Scientist: The target is a DUF7662 domain-containing protein from Cytobacillus: MSNRNSKYEPLQNFLKFQKTKSIKMTFFEVEDILGFTLPKSAYEHEAWWDKSDSHTQSFAWKNAHFIAKPNLKEKKVEFVKHIED

The starting antibody Fv, with each chain numbered sequentially, is: VH: DVQLQESGPSLVKPSQTLSLTCSVTGDSIGNGYWSWIRKFPGNRLEYMGFVGFNGKAKYNPSLKSRISITRDTSKNQYYLDLNSVTTEDTATYYCANHGGDYWGQGTLVTVSA VL: DIVLTQSPATLSVTPGNSVSLSCRASQSVRFRLHWYQQKSHESPRLLIKYALMSTSGIPSRFSGSGSGTDFTLSINSVETEDFGMYFCQQRQDPDFTFGGGTKLEIK

Backbone model:
């Protein structure tokens, strides 16, 4: 697979097609879209899901204009549209 | 440029094990999820299961007692073993990536005495 | 098991007309519904994934809609190369199931 940016692109493309303001997904559903398992840090640390520019995976939801809201206990993430609302 | 190709016997006797190979070119199987699907006479499709990059597989519950999907990353191949076949297992067998973007040509396997 | 019911079983259409193919799930699959085309002697071809997303190389006349339990594949201005079988597939549950298919044929 290519570099880190292209590896998360399937999630970005999925989110760009969504017309709702909120999408709840399990981590497995995210992995199904990506075609690979999420790293251990995605399961263990909410910071993995934040908007930090140092986390290349964050561009997948940021470029689609979403914020990720993880629930590590339930292994779920909610993507919430965040653009000029 | 990803290509998948099924290979194996076209005729298997009842009670034997059906064994098929999927050869993958243009991508490494070590980084993805890889599936087997079959199509019965009468155009019914059945998802059989997949194997992941970590070697773990998940199977259609209806086949779980008889099916094994494995891989060999050094050969870039993955495999289907279906035990104790009957004539009801006669079908065209396809390998495909998990997302469904790339499929093999399919291979007809007939189970007959 | 999640059962997918496709209707109609056969749809006869004159090229140039538009059609809609239905897929109904026995329980919610949310967004995890895919559409495939399969012509005689060919492998299935993924048209629409995750209910709405066109795949690369698919003509724009194909579109998907719906969520939850009711899904539609729309084909605007059917062309002669579009005739064949159409299947929906759900991927909500690990036992991923297919619908029984709709045959699109020339009227």
């Amino acid at each position: 697979m290519s570099n880190r940016n292209s590896k998360y692109e399937p999630l970005q493309n999925f989110l760009k097609f969504q017309k709702t303001k909120s999408i709840k997904m399990t981590f497995f559903e995210v992995e199904d879209i990506l075609g690979f398992t999420l790293p251990k840090s995605a399961y263990e640390h909410e910071a993995w899901w934040d908007k930090s520019d140092s986390h290349t995976q964050s561009f997948a939801w940021k470029n689609a204009h979403f914020i990720a809201k993880p629930n590590l206990k339930e292994k779920k993430v909610e993507f919430v549209k965040h653009i000029e609302d | 440029d990803v290509q998948l190709q099924e290979s194996g016997p076209s005729l298997v006797k009842p009670s034997q094990t059906l064994s098929l190979t999927c050869s993958v070119t243009g991508d490494s199987i070590g980084n993805g999820y890889w599936s087997w699907i079959r199509k019965f006479p009468g155009n019914r499709l059945e998802y059989m299961g997949f194997v992941g990059f970590n070697g773990k597989a998940k199977y259609n519950p209806s086949l779980k007692s008889r099916i094994s999907i494995t891989r060999d990353t050094s050969k870039n191949q993955y495999y289907l073993d279906l035990n104790s076949v009957t004539t009801e297992d006669t079908a065209t067998y396809y390998c495909a990536n998990h997302g469904g973007d790339y499929w093999g040509q399919g291979t007809l396997v007939t189970v007959s005495a | 098991d999640i059962v997918l019911t496709q209707s109609p079983a056969t749809l006869s259409v004159t090229p140039g007309n538009s059609v809609s193919l239905s897929c109904r799930a026995s329980q919610s699959v949310r967004f995890r519904l895919h559409w495939y085309q399969q012509k005689s002697h060919e492998s299935p071809r993924l048209l629409i994934k995750y209910a709405l997303m066109s795949t690369s190389g698919i003509p724009s006349r194909f579109s998907g809609s719906g969520s939850g339990t009711d899904f539609t594949l729309s084909i605007n201005s059917v062309e002669t190369e579009d005739f064949g079988m159409y299947f929906c597939q759900q991927r909500q549950d690990p036992d991923f199931t297919f619908g029984g298919g709709t045959k699109l044929e020339i009227k």

All structures and binding effects here are computed, not measured.

Is light Tyr50Phe with light Met53Tyr a predicted upgrade or downgrade?

Colleague: A downgrade. Light Tyr50 starts against the target's Phe14 and Ile33, and light Met53 against its Asn13, Phe14 and Phe17. The variant has no reliable pose, so I can only guess that the missing hydroxyl or the stiffer ring suits this largely hydrophobic patch poorly.

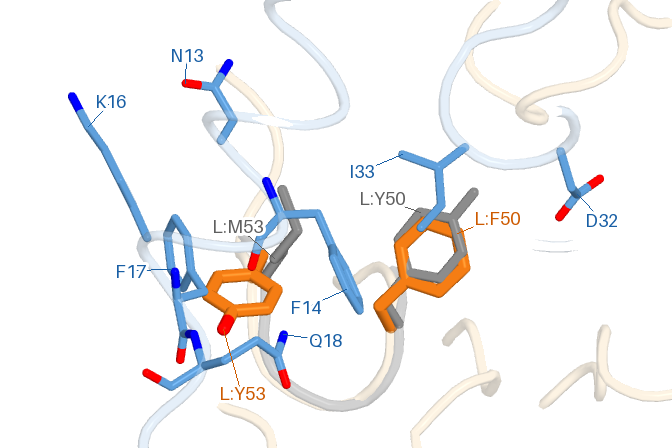
Light Tyr50Phe and Met53Tyr overlaid on the earlier pose near target Phe14, Phe17 and Ile33, with old side chains gray, new ones orange and the target blue. Each close-up shows one of several predicted models, with close polar atoms joined by dashes; the discussion ignores those that don't recur across predictions.

Scientist: After heavy Tyr33Glu and light Tyr50Gly, is binding modelled as more or less avid?

Colleague: Less avid, it seems, and the placement is uncertain. Heavy Tyr33 only grazes target Thr37, but glycine removes the light-chain ring covering target Phe14 and Ile33, which may matter more.

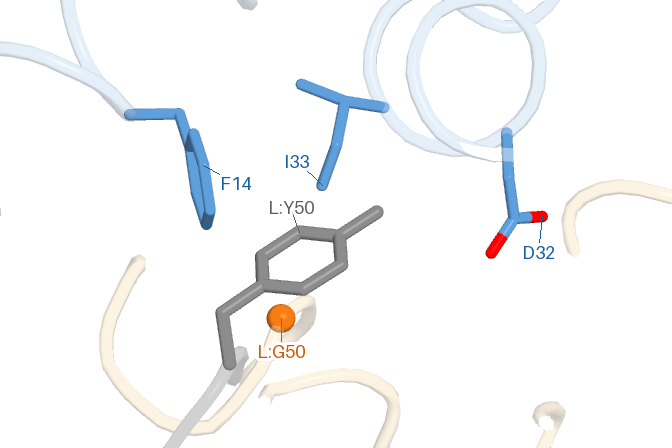
Light Tyr50Gly beside target Phe14, Asp32 and Ile33.

Scientist: How would heavy Phe53Leu and His98Arg with light Phe31Leu and Arg91Leu fare?

Colleague: Likely worse than the starting design. The phenylalanines rest on the target, heavy Phe53 on Thr37 and light Phe31 on Phe14 and Met25. Heavy His98 hydrogen-bonds to target Asp32, and light Arg91 forms a salt bridge with it. With all these changed and no dependable pose, the blame can't be divided.

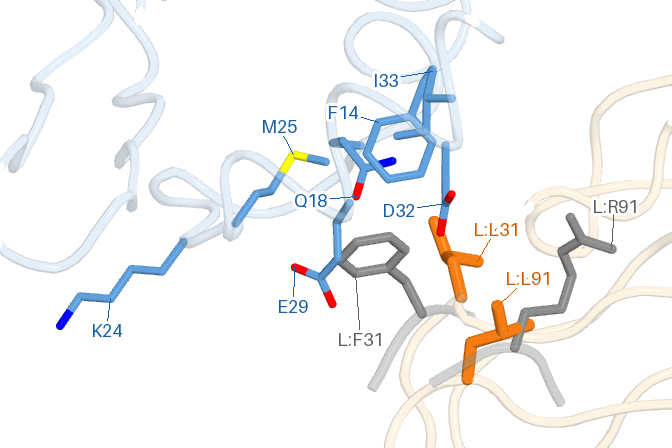
Light Phe31Leu and Arg91Leu near target Phe14, Met25 and Asp32.

Scientist: Is heavy Gly32Asp with light Arg91Met a step up or down?

Colleague: A predicted step down, again without a settled pose. Methionine can't keep the salt bridge to target Asp32. The new aspartate, replacing a glycine that skims target Gly35, also adds negative charge near an already acidic surface.

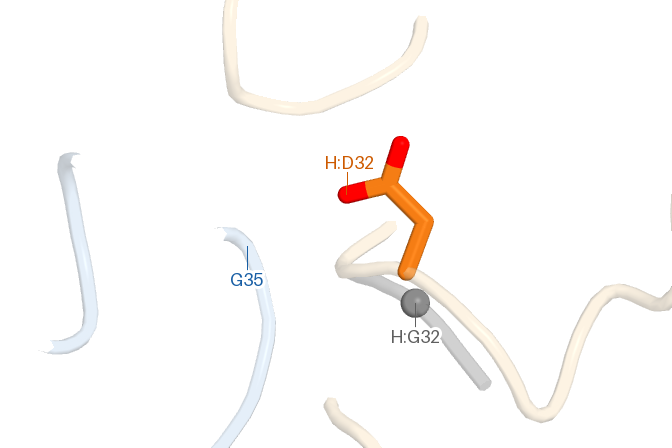
Heavy Gly32Asp overlaid on the earlier pose beside target Gly35.

Scientist: Do heavy Gly99Gln and light Arg91Phe strengthen or weaken predicted binding?

Colleague: They seem to strengthen it, making this the working design. Heavy Gly99 has no stable contact, whereas glutamine hydrogen-bonds to the backbone of target Asp32. Light Phe91 gives up the salt bridge and only brushes that aspartate. The new bond may compensate, particularly since light Arg32 is still available to balance the charge.

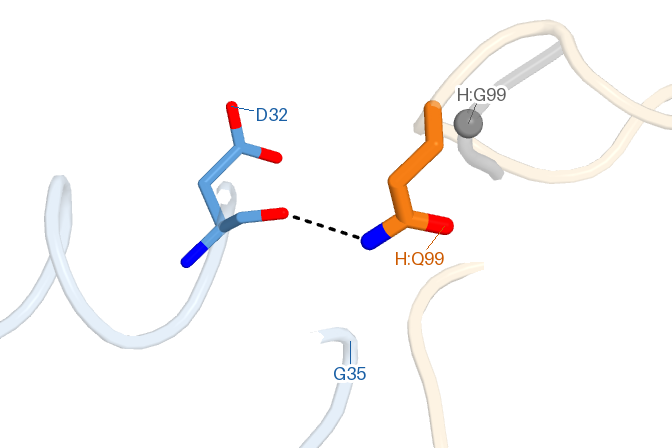
Heavy Gly99Gln near target Asp32 and Gly35.

Scientist: Were it to carry heavy Gly32Arg and light Phe31Trp, how would it do?

Colleague: Likely far better, and both carry forward. Tryptophan keeps the phenylalanine's contacts with target Phe14, Ile23 and Met25 and trades Glu29 for Ile33, a more hydrophobic setting for a broad ring. Heavy Arg32 merely skims target Gly35 and Phe36, but neighbouring heavy Tyr33 leaves target Phe28 for Glu31 and Gly35, forming a backbone-to-backbone hydrogen bond with the glycine. Either change may outweigh the loss of heavy Gln99's bond and heavy Phe53's packing.

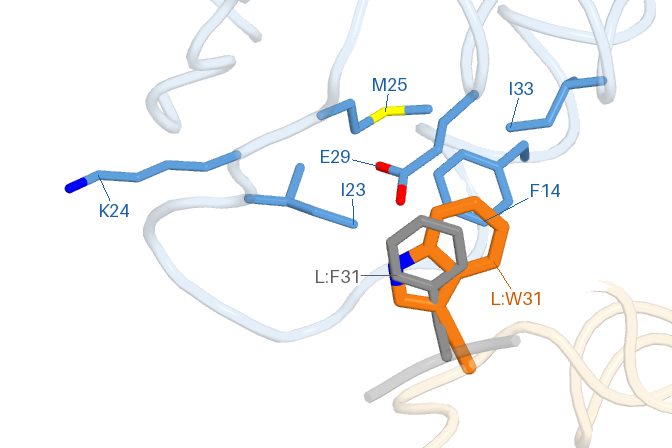
Light Phe31Trp among target Phe14, Ile23, Met25 and Ile33.

Scientist: Heavy Arg32Val with light Arg32Phe: upgrade or downgrade?

Colleague: A large predicted downgrade. Light Phe32 still lies against target Glu29, but the arginine's salt bridges to Glu29 and Asp32 vanish. With phenylalanine also at light 91, neither position offers Asp32 a positive charge. Heavy Val32 packs against target Gly35 and Phe36, yet heavy Tyr33 loses its backbone bond, so both sites may contribute.

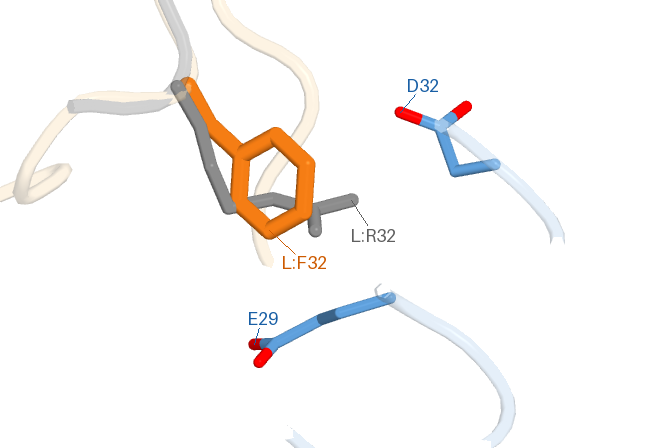
Light Arg32Phe beside target Glu29 and Asp32.

Scientist: After light Trp31Phe, Arg32Phe, Phe91Arg and Asp93Gln, is binding more or less avid?

Colleague: More avid in the model, and this becomes the working design. Light Phe31 loses the tryptophan's packing and light Phe32 loses the salt bridges, but light Arg91 again pairs with target Asp32, perhaps making Arg32 dispensable. Hydrogen bonds also appear from light Arg30 to the backbone of target Lys24, light Tyr50 to target Asp32, and light Gln92 to target Glu29. Light 93 makes no lasting contact either way, though shedding its negative charge could help.

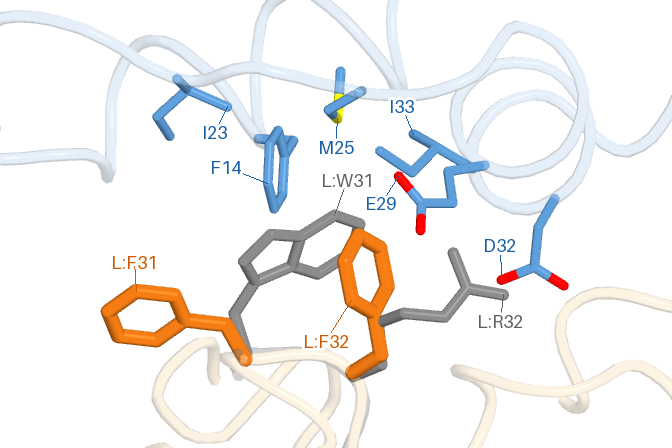
Light Trp31Phe and Arg32Phe near target Phe14, Met25, Glu29 and Asp32.

Scientist: How would light Phe32Gly, Tyr50Ile, Met53Ala and Phe96Leu compare?

Colleague: Likely far worse than the working design. Every side chain shrinks, and the pose moves. Gly32 lets go of target Glu29, Ile50 keeps target Phe14 but loses Ile33 and the Asp32 bond, Ala53 no longer reaches target Phe14 or Phe17, and Leu96 leaves target Phe28. Too little packing probably remains to hold the light chain in place.

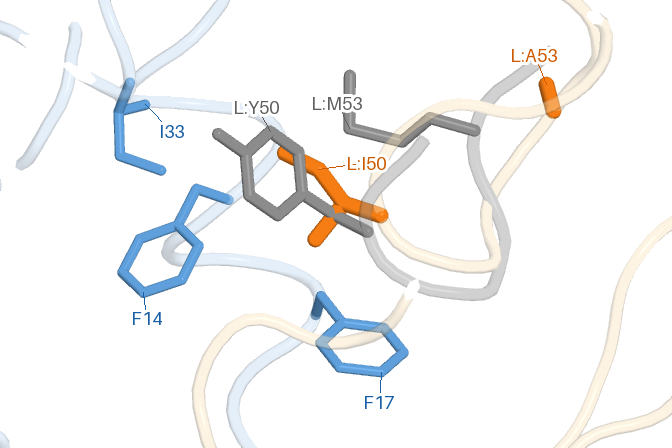
Light Tyr50Ile and Met53Ala near target Phe14, Phe17 and Ile33, with the old binder overlaid on the new pose.

Scientist: Is heavy Tyr33His with light Gln92Ala an upgrade or a downgrade?

Colleague: Neither; a predicted sideways move, so the working design stays. Histidine, also a polar ring, loses the tyrosine's contact with target Glu31 but keeps the packing on Gly35 and Phe36 and the hydrogen bonds to Gly35 and Thr37. Alanine drops the bond to target Glu29, possibly offset by new bonds from light Tyr50 to the target's backbone.

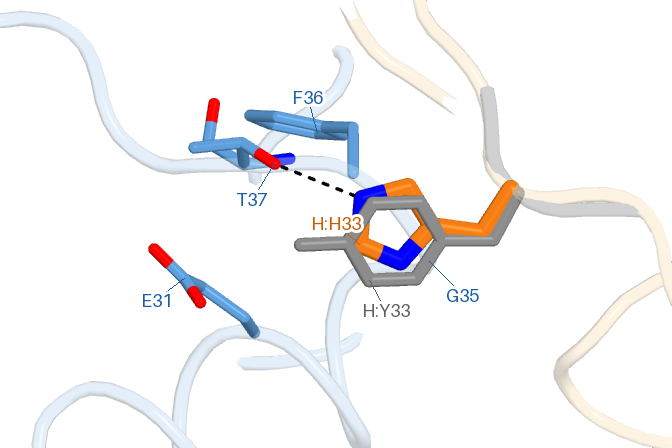
Heavy Tyr33His beside target Glu31, Gly35, Phe36 and Thr37.

Scientist: With heavy Tyr33His and Phe53Asn, does the binder hold more or less tightly?

Colleague: Apparently neither; modelled binding looks unchanged. Histidine behaves as before. Heavy Phe53 has no consistent contact by now, while asparagine touches target Phe36 and Thr37 and hydrogen-bonds to the threonine. Such bonds may do little more than replace bonds to water, and heavy His98 loses its packing against target Asp32.

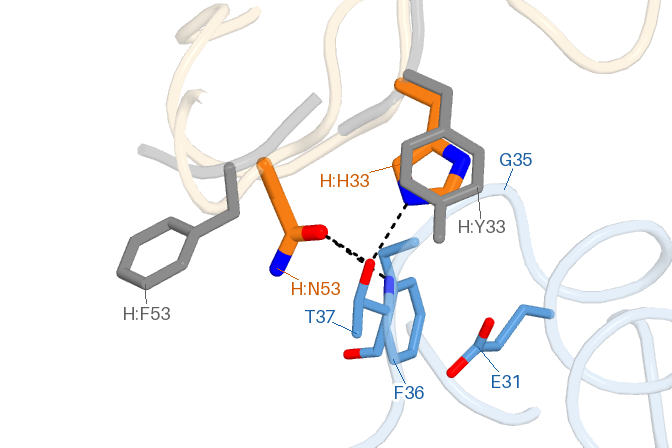
Heavy Tyr33His and Phe53Asn near target Gly35, Phe36 and Thr37.

Scientist: How would it fare with light Phe32Leu and Pro94Lys?

Colleague: Likely on par with the working design. Leucine takes over the packing against target Glu29, and lysine, like proline, lies against target Phe28. Some hydrogen bonds come and go elsewhere, but these positions seem content with a hydrocarbon surface of more than one shape.

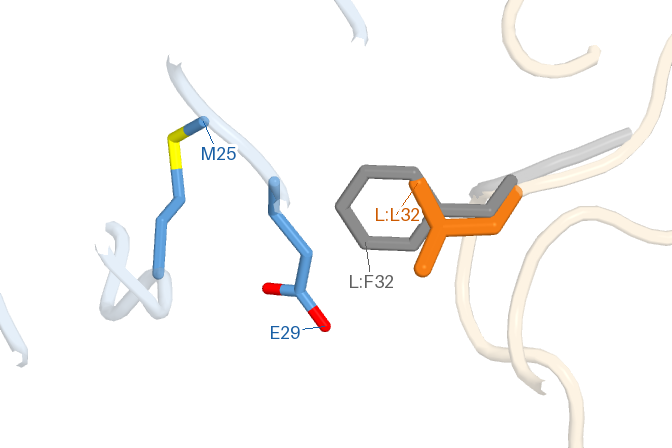
Light Phe32Leu beside target Met25 and Glu29.

Scientist: Are heavy Asn31Met, Tyr33His and Gln99Tyr with light Gln92Lys a gain or a loss?

Colleague: Neither, by prediction. Heavy 31 stays at the fringe, and His33 keeps its bonds to the target's loop. Heavy Gln99 now bonds to the backbone of target Ile33 and Leu34; tyrosine keeps the Leu34 bond and adds packing on Leu34 and Gly35. Light Lys92 loses the bond to target Glu29 and forms no salt bridge despite its charge. The changes appear to cancel.

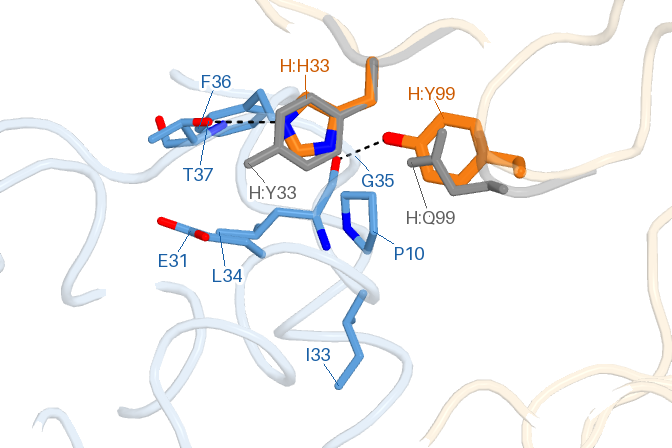
Heavy Tyr33His and Gln99Tyr along target Ile33, Leu34, Gly35 and Thr37.

Scientist: After heavy Tyr33Pro and light Tyr50Lys, Pro94Arg and Phe96Gly, is binding more or less avid?

Colleague: Much less avid, it seems, with no trustworthy pose computed. Proline lacks the backbone NH that heavy 33 may need for bonding to target Gly35. Lysine brings a charge to target Phe14 and Ile33, and both light residues contacting target Phe28 are replaced. Any of these could hurt.

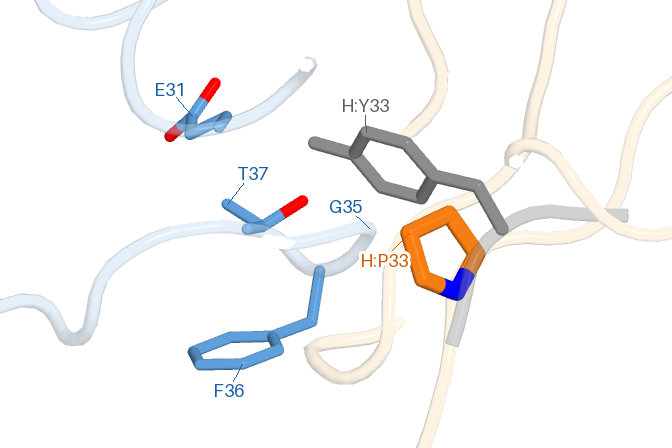
Heavy Tyr33Pro near target Glu31, Gly35, Phe36 and Thr37.

Scientist: What would you expect from heavy Tyr33Phe with light Tyr50Gly?

Colleague: Likely worse binding than the working design. Phenylalanine keeps the packing and the backbone bond to target Gly35, but the hydrogen bonds to Thr37 go. Glycine loses target Ile33 and Asp32 and hardly reaches Phe14, which light Met53 also releases. I suspect the missing light-chain ring costs more, though neither mutation is isolated.

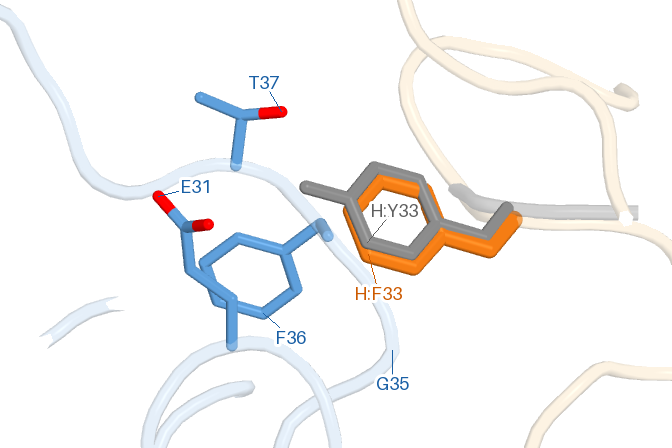
Heavy Tyr33Phe against target Glu31, Gly35, Phe36 and Thr37.

Scientist: Is heavy Tyr33Phe with light Arg30Tyr, Phe32Glu and Phe96Tyr an upgrade or a downgrade?

Colleague: A large predicted downgrade, and the pose is unresolved. Light Arg30's salt bridge to target Glu29 is removed, while light Glu32 puts a negative charge where phenylalanine met that same glutamate. Repulsion is plausible, though losing a hydroxyl at the target's loop or adding one near its Phe28 may also count.

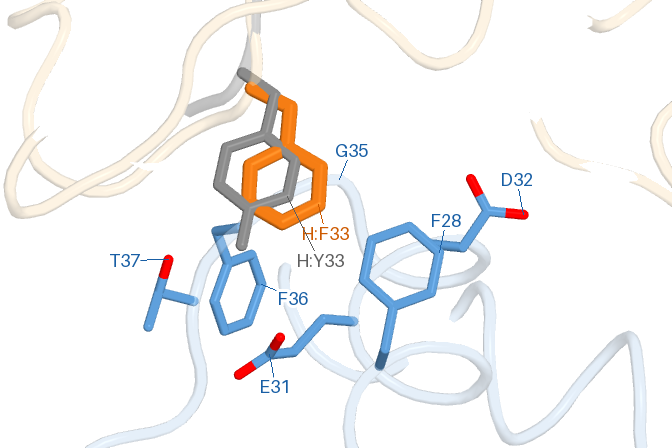
Heavy Tyr33Phe near target Glu31, Gly35, Phe36 and Thr37.

Scientist: Do heavy Gln99Lys and light Phe96Leu tighten or loosen binding?

Colleague: They appear to loosen it in the model. Lysine rests on target Gly35 without glutamine's bonds to the backbone of Ile33 and Leu34. Leucine again falls short of target Phe28, suggesting that contact needs the larger ring.

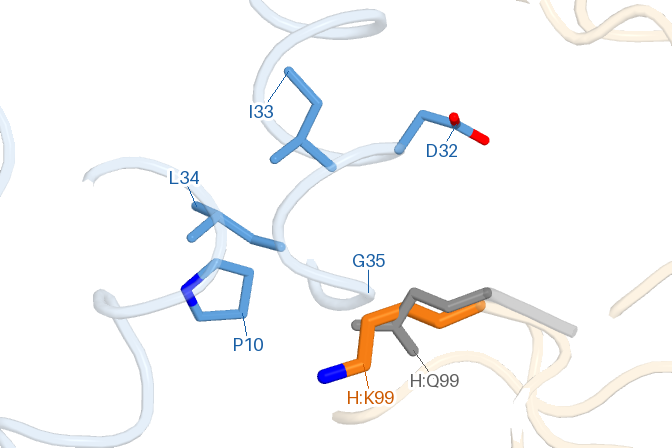
Heavy Gln99Lys near target Ile33, Leu34 and Gly35.

Scientist: How would heavy Tyr33Lys and His98Pro with light Arg30Asn and Leu52Phe fare?

Colleague: Likely worse. Heavy Lys33 abandons the target's loop and just grazes its Phe28, while heavy Pro98 loses the packing and hydrogen bond at target Asp32. Light Asn30 keeps the bond to target Lys24's backbone but not the Glu29 salt bridge. Light Phe52 extends the leucine's contact from target Phe17 to Gln18, apparently too little to compensate.

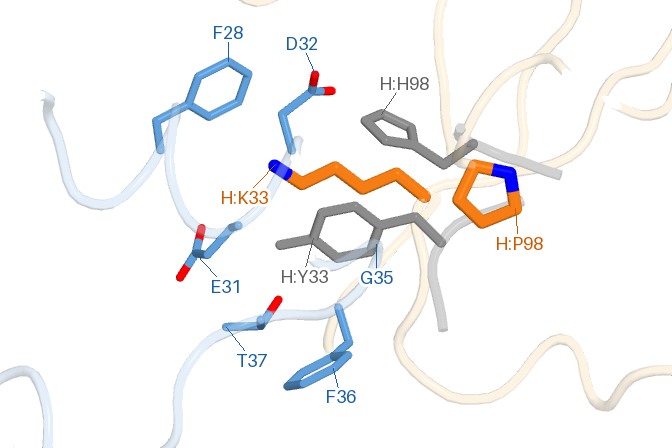
Heavy Tyr33Lys and His98Pro near target Phe28, Asp32, Gly35 and Thr37.

Scientist: Which design comes out best, and what does this target want?

Colleague: The one carrying heavy Gly32Arg and Gly99Gln with light Arg32Phe and Asp93Gln. It has a confidently modelled interface and is predicted to bind far better than the start: VH: DVQLQESGPSLVKPSQTLSLTCSVTGDSIGNRYWSWIRKFPGNRLEYMGFVGFNGKAKYNPSLKSRISITRDTSKNQYYLDLNSVTTEDTATYYCANHQGDYWGQGTLVTVSA VL: DIVLTQSPATLSVTPGNSVSLSCRASQSVRFFLHWYQQKSHESPRLLIKYALMSTSGIPSRFSGSGSGTDFTLSINSVETEDFGMYFCQQRQQPDFTFGGGTKLEIK

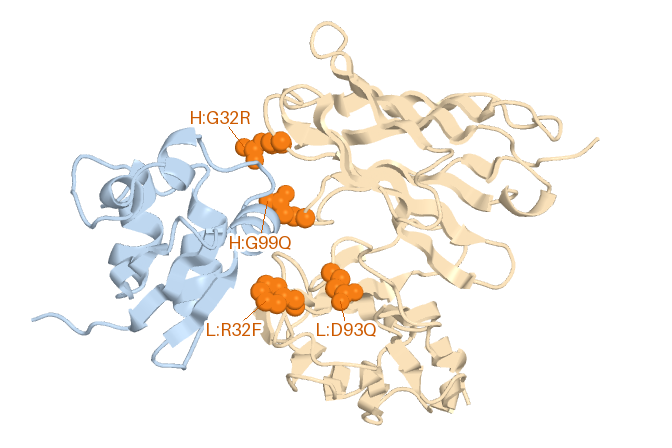
The final complex, with the target pale blue, the binder pale orange and side chains that differ from the start as orange spheres.

Colleague: The predictions favor positive and polar partners for the target's acids: light Arg91 and heavy His98 at Asp32, and light Arg30 at Glu29. The target's loop from Gly35 to Thr37 suits a polar ring at heavy 33, tyrosine or histidine, while heavy Gln99 bonds to the backbone just before it, a role tyrosine partly fills.

They also favor covering the target's hydrophobic residues, with light Tyr50 on Phe14 and Ile33, light Leu52 and Met53 on Phe17, and light Phe96 on Phe28. Light 32 accepts phenylalanine or leucine when Arg91 is present, and light 92 and 94 and heavy 31 and 53 look more forgiving.

Since mutations always come in groups, the warnings are inferences. Avoid replacing light Tyr50 or Phe96, putting proline or a charge at heavy 33, adding acids near the target's Glu29, or leaving its Asp32 without an arginine partner.